The target is the UPF0235 protein VDG1235_2232 from Verrucomicrobiota.

Target sequence: MPSSPTSQHILSVKVLPNASRSEIAGWLEDGSLKIRIQSPPQDGKANKALIAFLAKETGVSKNQISIARGETSRQKLIAFERLSSSQWQRLPRP

Starting nanobody binder: EVQLVESGGGTVQPGGSLRLSCEVSGTTFRIFRMGWDRQAPGKQRELVATIFRNGLTWYADSVKGRFAISRDKDKNTVYLEMNNLKPEDTAVYYCDVEYTNGEVKDREPSWGQGTQVTVSS

This is the structural model for those sequences.
């Protein structure tokens, strides 16, 4: 299978801020990963916390993760840059 | 398992258009995401466009504004409309899907055989 050791990956997420702890809460029927974030939504805090959480979950640097779409929406597309297959597989499967 | 069949490739002049199609078939499955990748000779495969079950789309910067991904909601078919094609778009284009059939497996997309797109002056 022709694949690079790293590649770009796009993840659809539904973010719930103001959670008691940050956690993956499962997959939604629409193909989004539901993620609770221990952070208020204001001043980009939930976005920063989301990026930090995903970096920890996948084992990558925060600067490899960006919000490609939905920066001010609970429904977001997250872009991962230079992600190995093993790092991608750290996220739960649908 | 799924079967993916790409079609619609060909040779066009710069500025031309093509519409790629990918039909997904197989046993019982649920598709979360469909997309298109491409690989030019001597280069790494790159993600070009993807569409999620919720209708959200994403495009690589190199094709944004020129390519449009869509799906047939009644069939497991994904399309890539490519407009204003440039020589750097020359590549084999692969359909990919992310799906589940109830089994826990590696989170890797399934790939088709590819369709050649050539943009030459």
């Amino acid at each position: 299978m022709p694949s690079s050791p790293t590649s770009q990956h796009i993840l659809s997420v539904k973010v719930l801020p103001n959670a008691s702890r940050s956690e993956i809460a499962g997959w939604l029927e629409d193909g989004s990963l539901k993620i609770r974030i221990q952070s208020p939504p204001q001043d980009g805090k939930a976005n920063k916390a989301l990026i930090a959480f995903l970096a920890k979950e996948t084992g990558v640097s925060k600067n490899q993760i960006s919000i490609a779409r939905g920066e001010t929406s609970r429904q977001k597309l997250i872009a991962f840059e230079r992600l190995s297959s093993s790092q991608w597989q750290r996220l739960p499967r649908p | 398992e799924v079967q993916l069949v790409e079609s619609g490739g060909g040779t066009v002049q710069p500025g031309g258009s093509l519409r790629l199609s990918c039909e997904v078939s197989g046993t019982t499955f649920r598709i979360f995401r469909m997309g298109w990748d491409r690989q030019a000779p001597g280069k790494q495969r790159e993600l070009v466009a993807t569409i999620f079950r919720n209708g959200l789309t994403w495009y690589a910067d190199s094709v944004k504004g020129r390519f449009a991904i869509s799906r047939d909601k009644d069939k497991n078919t994904v399309y890539l409309e490519m407009n204003n094609l440039k020589p750097e778009d020359t590549a084999v284009y692969y359909c990919d899907v992310e799906y589940t059939n109830g089994e826990v497996k590696d989170r890797e997309p399934s790939w088709g055989q590819g369709t050649q797109v050539t943009v030459s002056s």

All structures and mutation effects here come from computational prediction, not measurement.

## Round 1

Are W58->M and E108->Y likely to reinforce the interaction with the target? No, they are predicted to undermine it.

In the binder's CDR2 loop, W58 rests against target Q8 and I10, while E108 in CDR3 only grazes target S85 and Q89. The variant has no reliable modelled placement, but flexible methionine may be a poor substitute for tryptophan's broad ring.

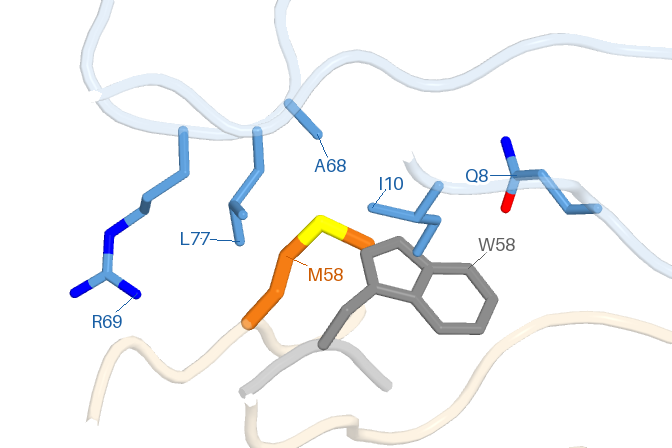
W58->M near target Q8 and I10, with the old side chain gray, the new one orange and target residues blue. Dashes in these pictures mark polar contacts in a single prediction; a bond that most other predictions lack is treated as absent in the text.

## Round 2

Would swapping the current lead for a variant with F52->W and R107->Y improve binding? No, the prediction is a large setback.

F52 in CDR2 nestles among target I10, L11, S12 and L77, and R107 in CDR3 skims the target's C-terminal stretch. The new pose is uncertain, though tryptophan may be too bulky for phenylalanine's spot.

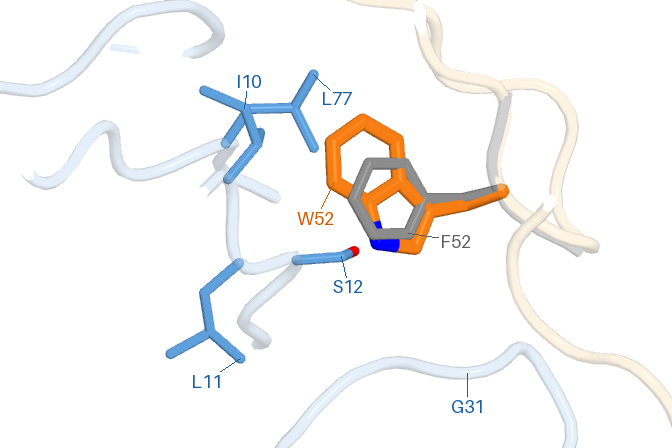
F52->W overlaid on the earlier pose, near target I10, L11, S12 and L77.

## Round 3

Where does F52->Q with D106->E belong: stronger binder, weaker binder or no change? Much weaker binder, by prediction.

Polar glutamine plausibly suits target I10 and L77 less well than the hydrophobic F52 does. However, D106 in CDR3 touches target Q89, and neither mutation is tested alone. No dependable pose emerges.

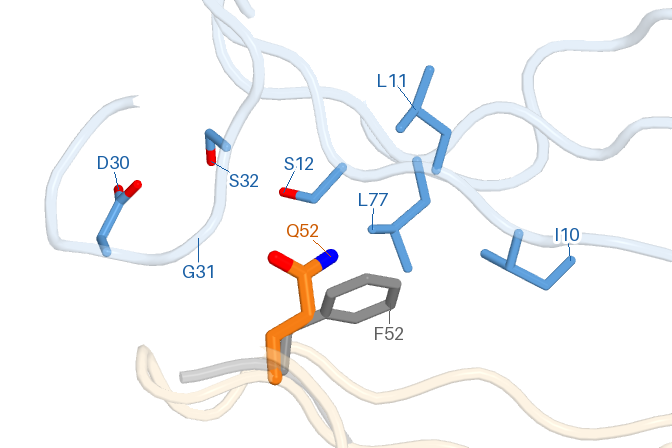
F52->Q overlaid on the earlier pose, near target I10, S12 and L77.

## Round 4

Do L56->N and R107->G weaken the interaction? Yes, the modelled interaction weakens sharply.

L56 in CDR2 lies against target Q75 and L77, and asparagine offers less hydrophobic surface. Glycine removes the side chain that brushes target W88 and its neighbors, and may loosen CDR3. The new contacts cannot be assigned.

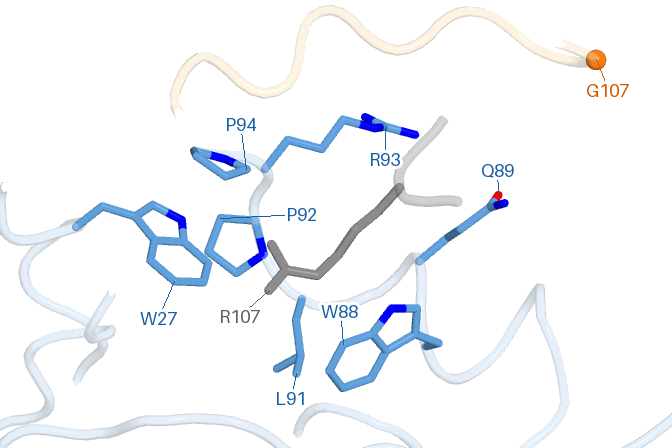
R107->G overlaid on the earlier pose, near target W88, Q89 and L91.

## Round 5

F32->V with T100->L: good idea or bad idea for binding? Good idea: predicted affinity rises, and this variant becomes the current lead.

In CDR1, F32 touches target G31 and P94, whereas the smaller valine meets target D30 and G31. In CDR3, T100 hardly reaches target P94, but the longer leucine settles against it and target E29. The binder shifts, losing the contact of F52 with target L11 and the hydrogen bond from R53 to the target's E29 backbone. The new packing may outweigh those losses.

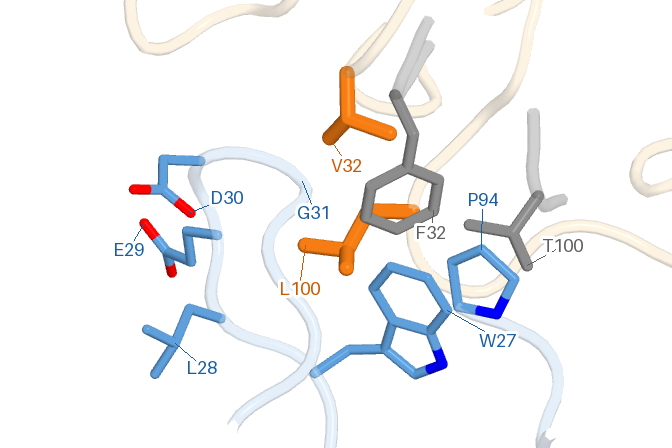
F32->V and T100->L near target E29, D30, G31 and P94.

## Round 6

Which better describes the variant with W58->Y and E98->I: stronger than the current lead, or weaker? Far weaker, as computed.

Tyrosine keeps an aromatic ring where W58 meets target Q8 and I10, but a smaller one. Isoleucine replaces a charged CDR3 residue lying against target P94. Without a trustworthy pose, the cause stays open.

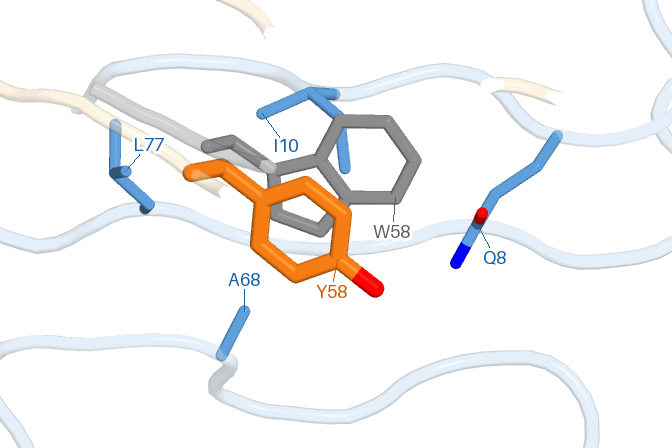
W58->Y near target Q8 and I10.

## Round 7

Are L100->P and N101->D likely to reinforce the interaction? No, they are expected to undermine it severely.

In CDR3, L100 contacts target E29 and P94, and N101 shares a backbone hydrogen bond with target P94. Proline restricts the backbone, and aspartate adds negative charge near the target's C-terminus. Either could disturb this stretch, though the variant cannot be placed reliably.

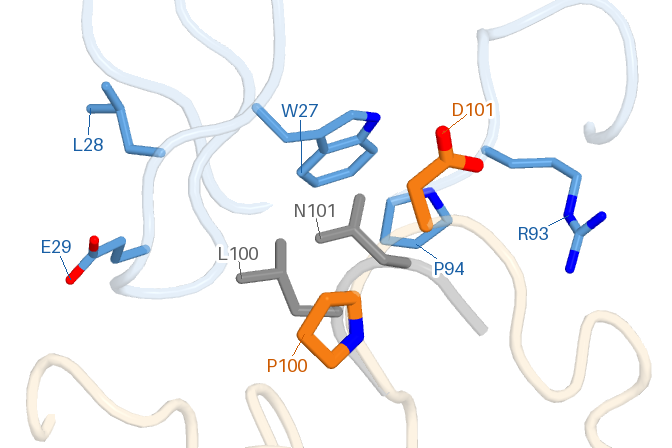
L100->P and N101->D near target E29 and P94.

## Round 8

Would adopting L100->P with V104->T improve on the current lead? No, it is a major predicted setback.

Position 100 lets go of target E29 and P94, and position 104, also in CDR3, loses target R93. The binder shifts, and R53 regains its bond to the target's E29 backbone. Two poor results now implicate proline at 100, although neither isolates it.

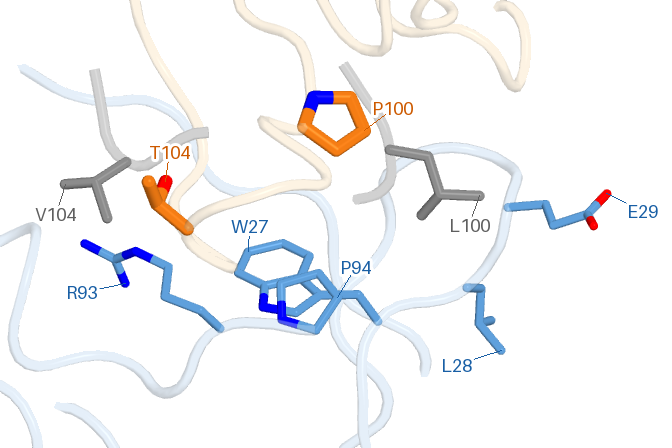
L100->P and V104->T near target E29, R93 and P94.

## Round 9

Which bin fits L56->Q with Y99->R: stronger binder, weaker binder or no change? Weaker binder, by a wide computed margin.

Glutamine still touches target Q75 and L77, as leucine does, and arginine in CDR3 gives up only a faint contact with target P94. These contacts do not explain so large a drop.

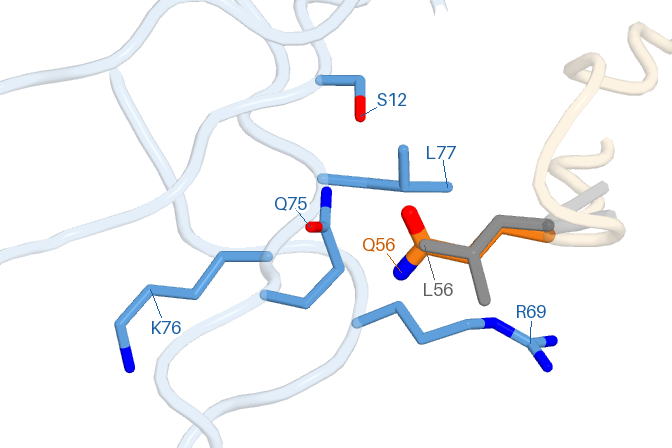
L56->Q near target Q75 and L77.

## Round 10

Do V32->I and G102->P weaken the interaction? No, it is predicted to tighten, and both mutations join the current lead.

One carbon larger than valine, I32 keeps target G31 and trades target D30 for W27, a better hydrophobic partner. G102 grazes target P94, while proline makes no lasting contact but may stiffen CDR3. Elsewhere, binder D37, F52 and L100 gain contacts with target T6, L11 and W27, respectively. Either mutation could be responsible.

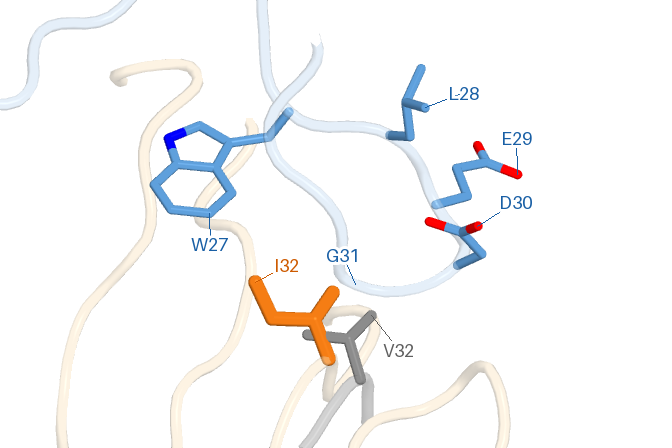
V32->I near target W27, D30 and G31.

## Round 11

Is T28->P with F29->V a good or bad idea for binding? A bad idea: predicted binding drops.

Neither CDR1 position holds onto the target, before or after. Yet binder D106 loses a hydrogen bond to target W27, and R107 stops packing against target W88. The effect seems indirect, perhaps through loop shape.

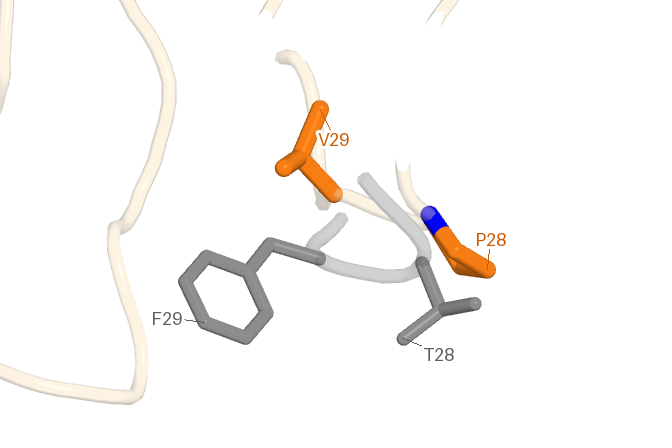
T28->P and F29->V, with no target residue close enough to draw.

## Round 12

Is the variant with N54->K and L56->I a stronger binder than the current lead, or a weaker one? A much weaker one, the prediction says.

N54 in CDR2 hydrogen-bonds to target S12 and S32 and pairs backbone to backbone with target D30. Long, charged lysine probably fits that network poorly. Isoleucine also moves the branch point of a side chain lying against target R69, Q75 and L77. The variant's own contacts are uncertain.

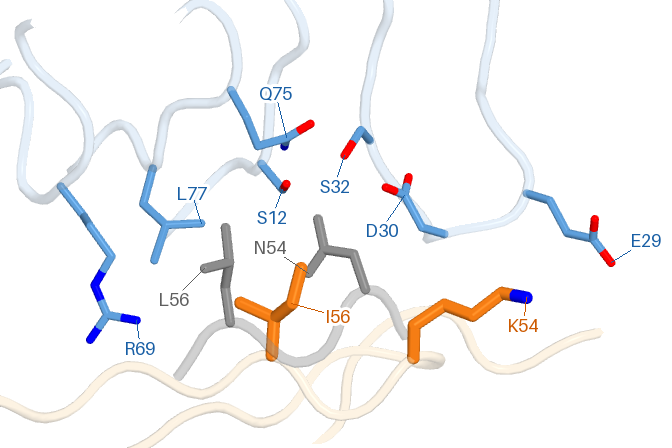
N54->K and L56->I near target S12, S32, Q75 and L77.

## Round 13

Is the interaction likely to be reinforced by W58->D and V104->L? No, modelled binding suffers greatly.

V104 now has no stable target contact, so suspicion falls on position 58, where a small charged group replaces the ring covering target Q8 and I10. There is no reliable pose to confirm this.

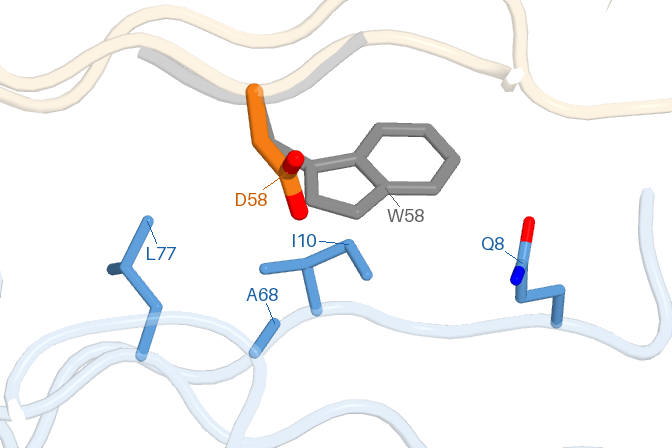
W58->D overlaid on the earlier pose, near target Q8 and I10.

## Round 14

Would trading the current lead for the N54->Y and R107->L variant improve binding? No, a large setback is expected.

Tyrosine keeps the hydrogen bond to target S12 and reaches target Q75, but loses the bonds to target S32 and D30. Leucine retains target W27 but loses arginine's packing and hydrogen bond with target W88. The binder shifts, gaining a bond from T57 to target R69 while T50, F52 and R53 each lose packing. Hydrophobic surface apparently cannot replace these polar links.

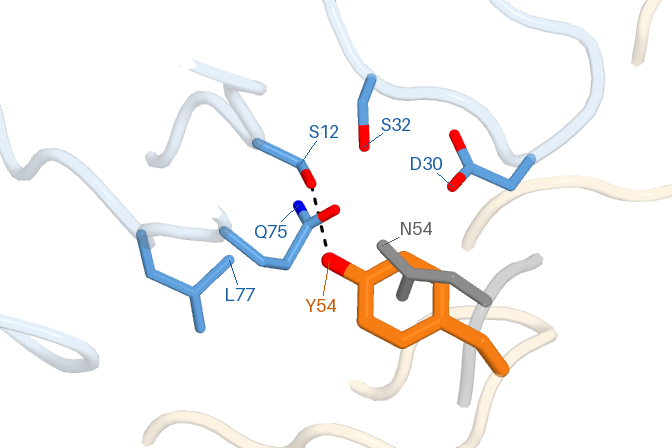
N54->Y near target S12, D30, S32 and Q75.

## Round 15

How should K105->P, D106->V and E108->M together be sorted: stronger binder, weaker binder or no change? Stronger binder, as predicted, and all three CDR3 mutations carry forward.

K105 only brushes target W27, whereas P105 hydrogen-bonds to it through the backbone. Position 106 gives up its own bond to that tryptophan, and valine rests on target P94. Position 108 has no steady contact either way. Proline may hold the loop in a useful shape while valine adds hydrophobic contact, but their contributions cannot be separated.

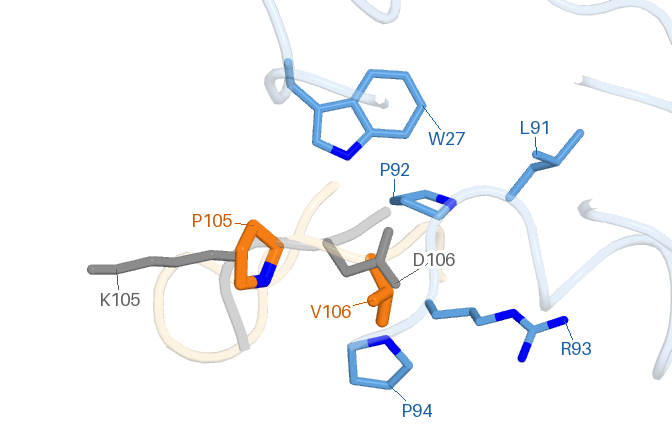
K105->P and D106->V near target W27 and P94.

## Round 16

Do R53->S, N54->D and P109->T weaken the interaction? Yes, computed binding falls steeply.

R53 in CDR2 bonds to the target's E29 backbone and, like N54, touches target D30. Removing a positive charge and adding a negative one beside this acidic loop is probably unfavorable. P109 in CDR3 merely skims target Q89. The variant's placement is unresolved.

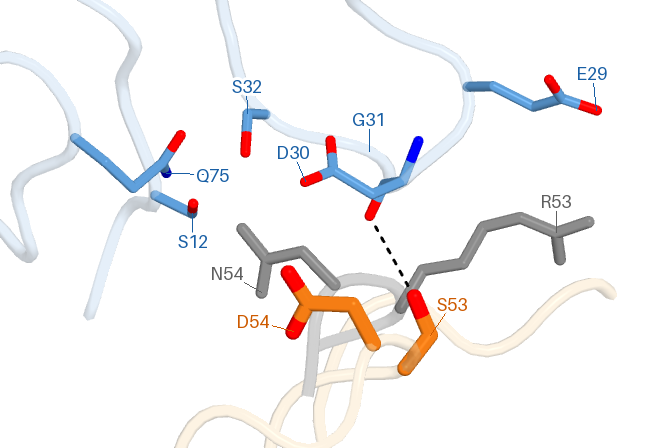
R53->S and N54->D near target S12, E29, D30 and S32.

## What the predictions favor

The best design comes from round 15 and is predicted to bind far better than the start. It carries F32->I, T100->L, G102->P, K105->P, D106->V and E108->M.

Final sequence: EVQLVESGGGTVQPGGSLRLSCEVSGTTFRIIRMGWDRQAPGKQRELVATIFRNGLTWYADSVKGRFAISRDKDKNTVYLEMNNLKPEDTAVYYCDVEYLNPEVPVRMPSWGQGTQVTVSS

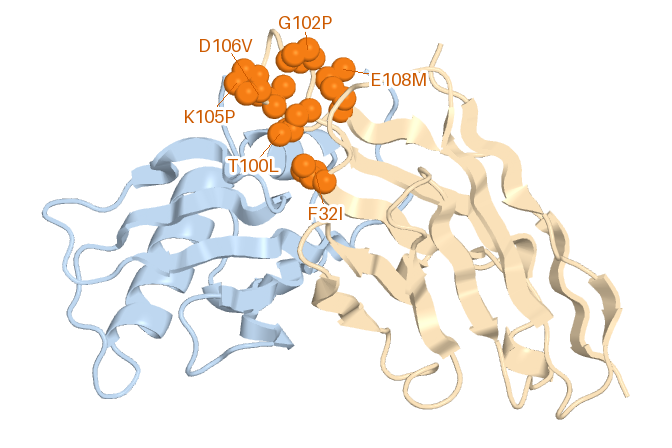
The final complex, with the target pale blue, the binder pale orange and side chains that differ from the start as orange spheres.

The predictions favor keeping the binder's CDR2 intact: aromatic F52 and W58 and aliphatic L56 over the target strands bearing I10 and L77, the small amide N54 bonding to target S12 and S32, and positive R53 beside the target's acidic loop.

Around target W27 and P94, they favor aliphatic side chains at binder positions 32, 100 and 106, a backbone hydrogen bond from P105, and an arginine at 107 that reaches the backbone of target W88 and L91.

Because mutations always come in groups, lessons about single positions remain inferences. With that caution, the predictions argue against changing size or polarity at those CDR2 positions, placing proline at 100, replacing R107, or assuming that noncontacting binder residues such as T28 and F29 are free to change.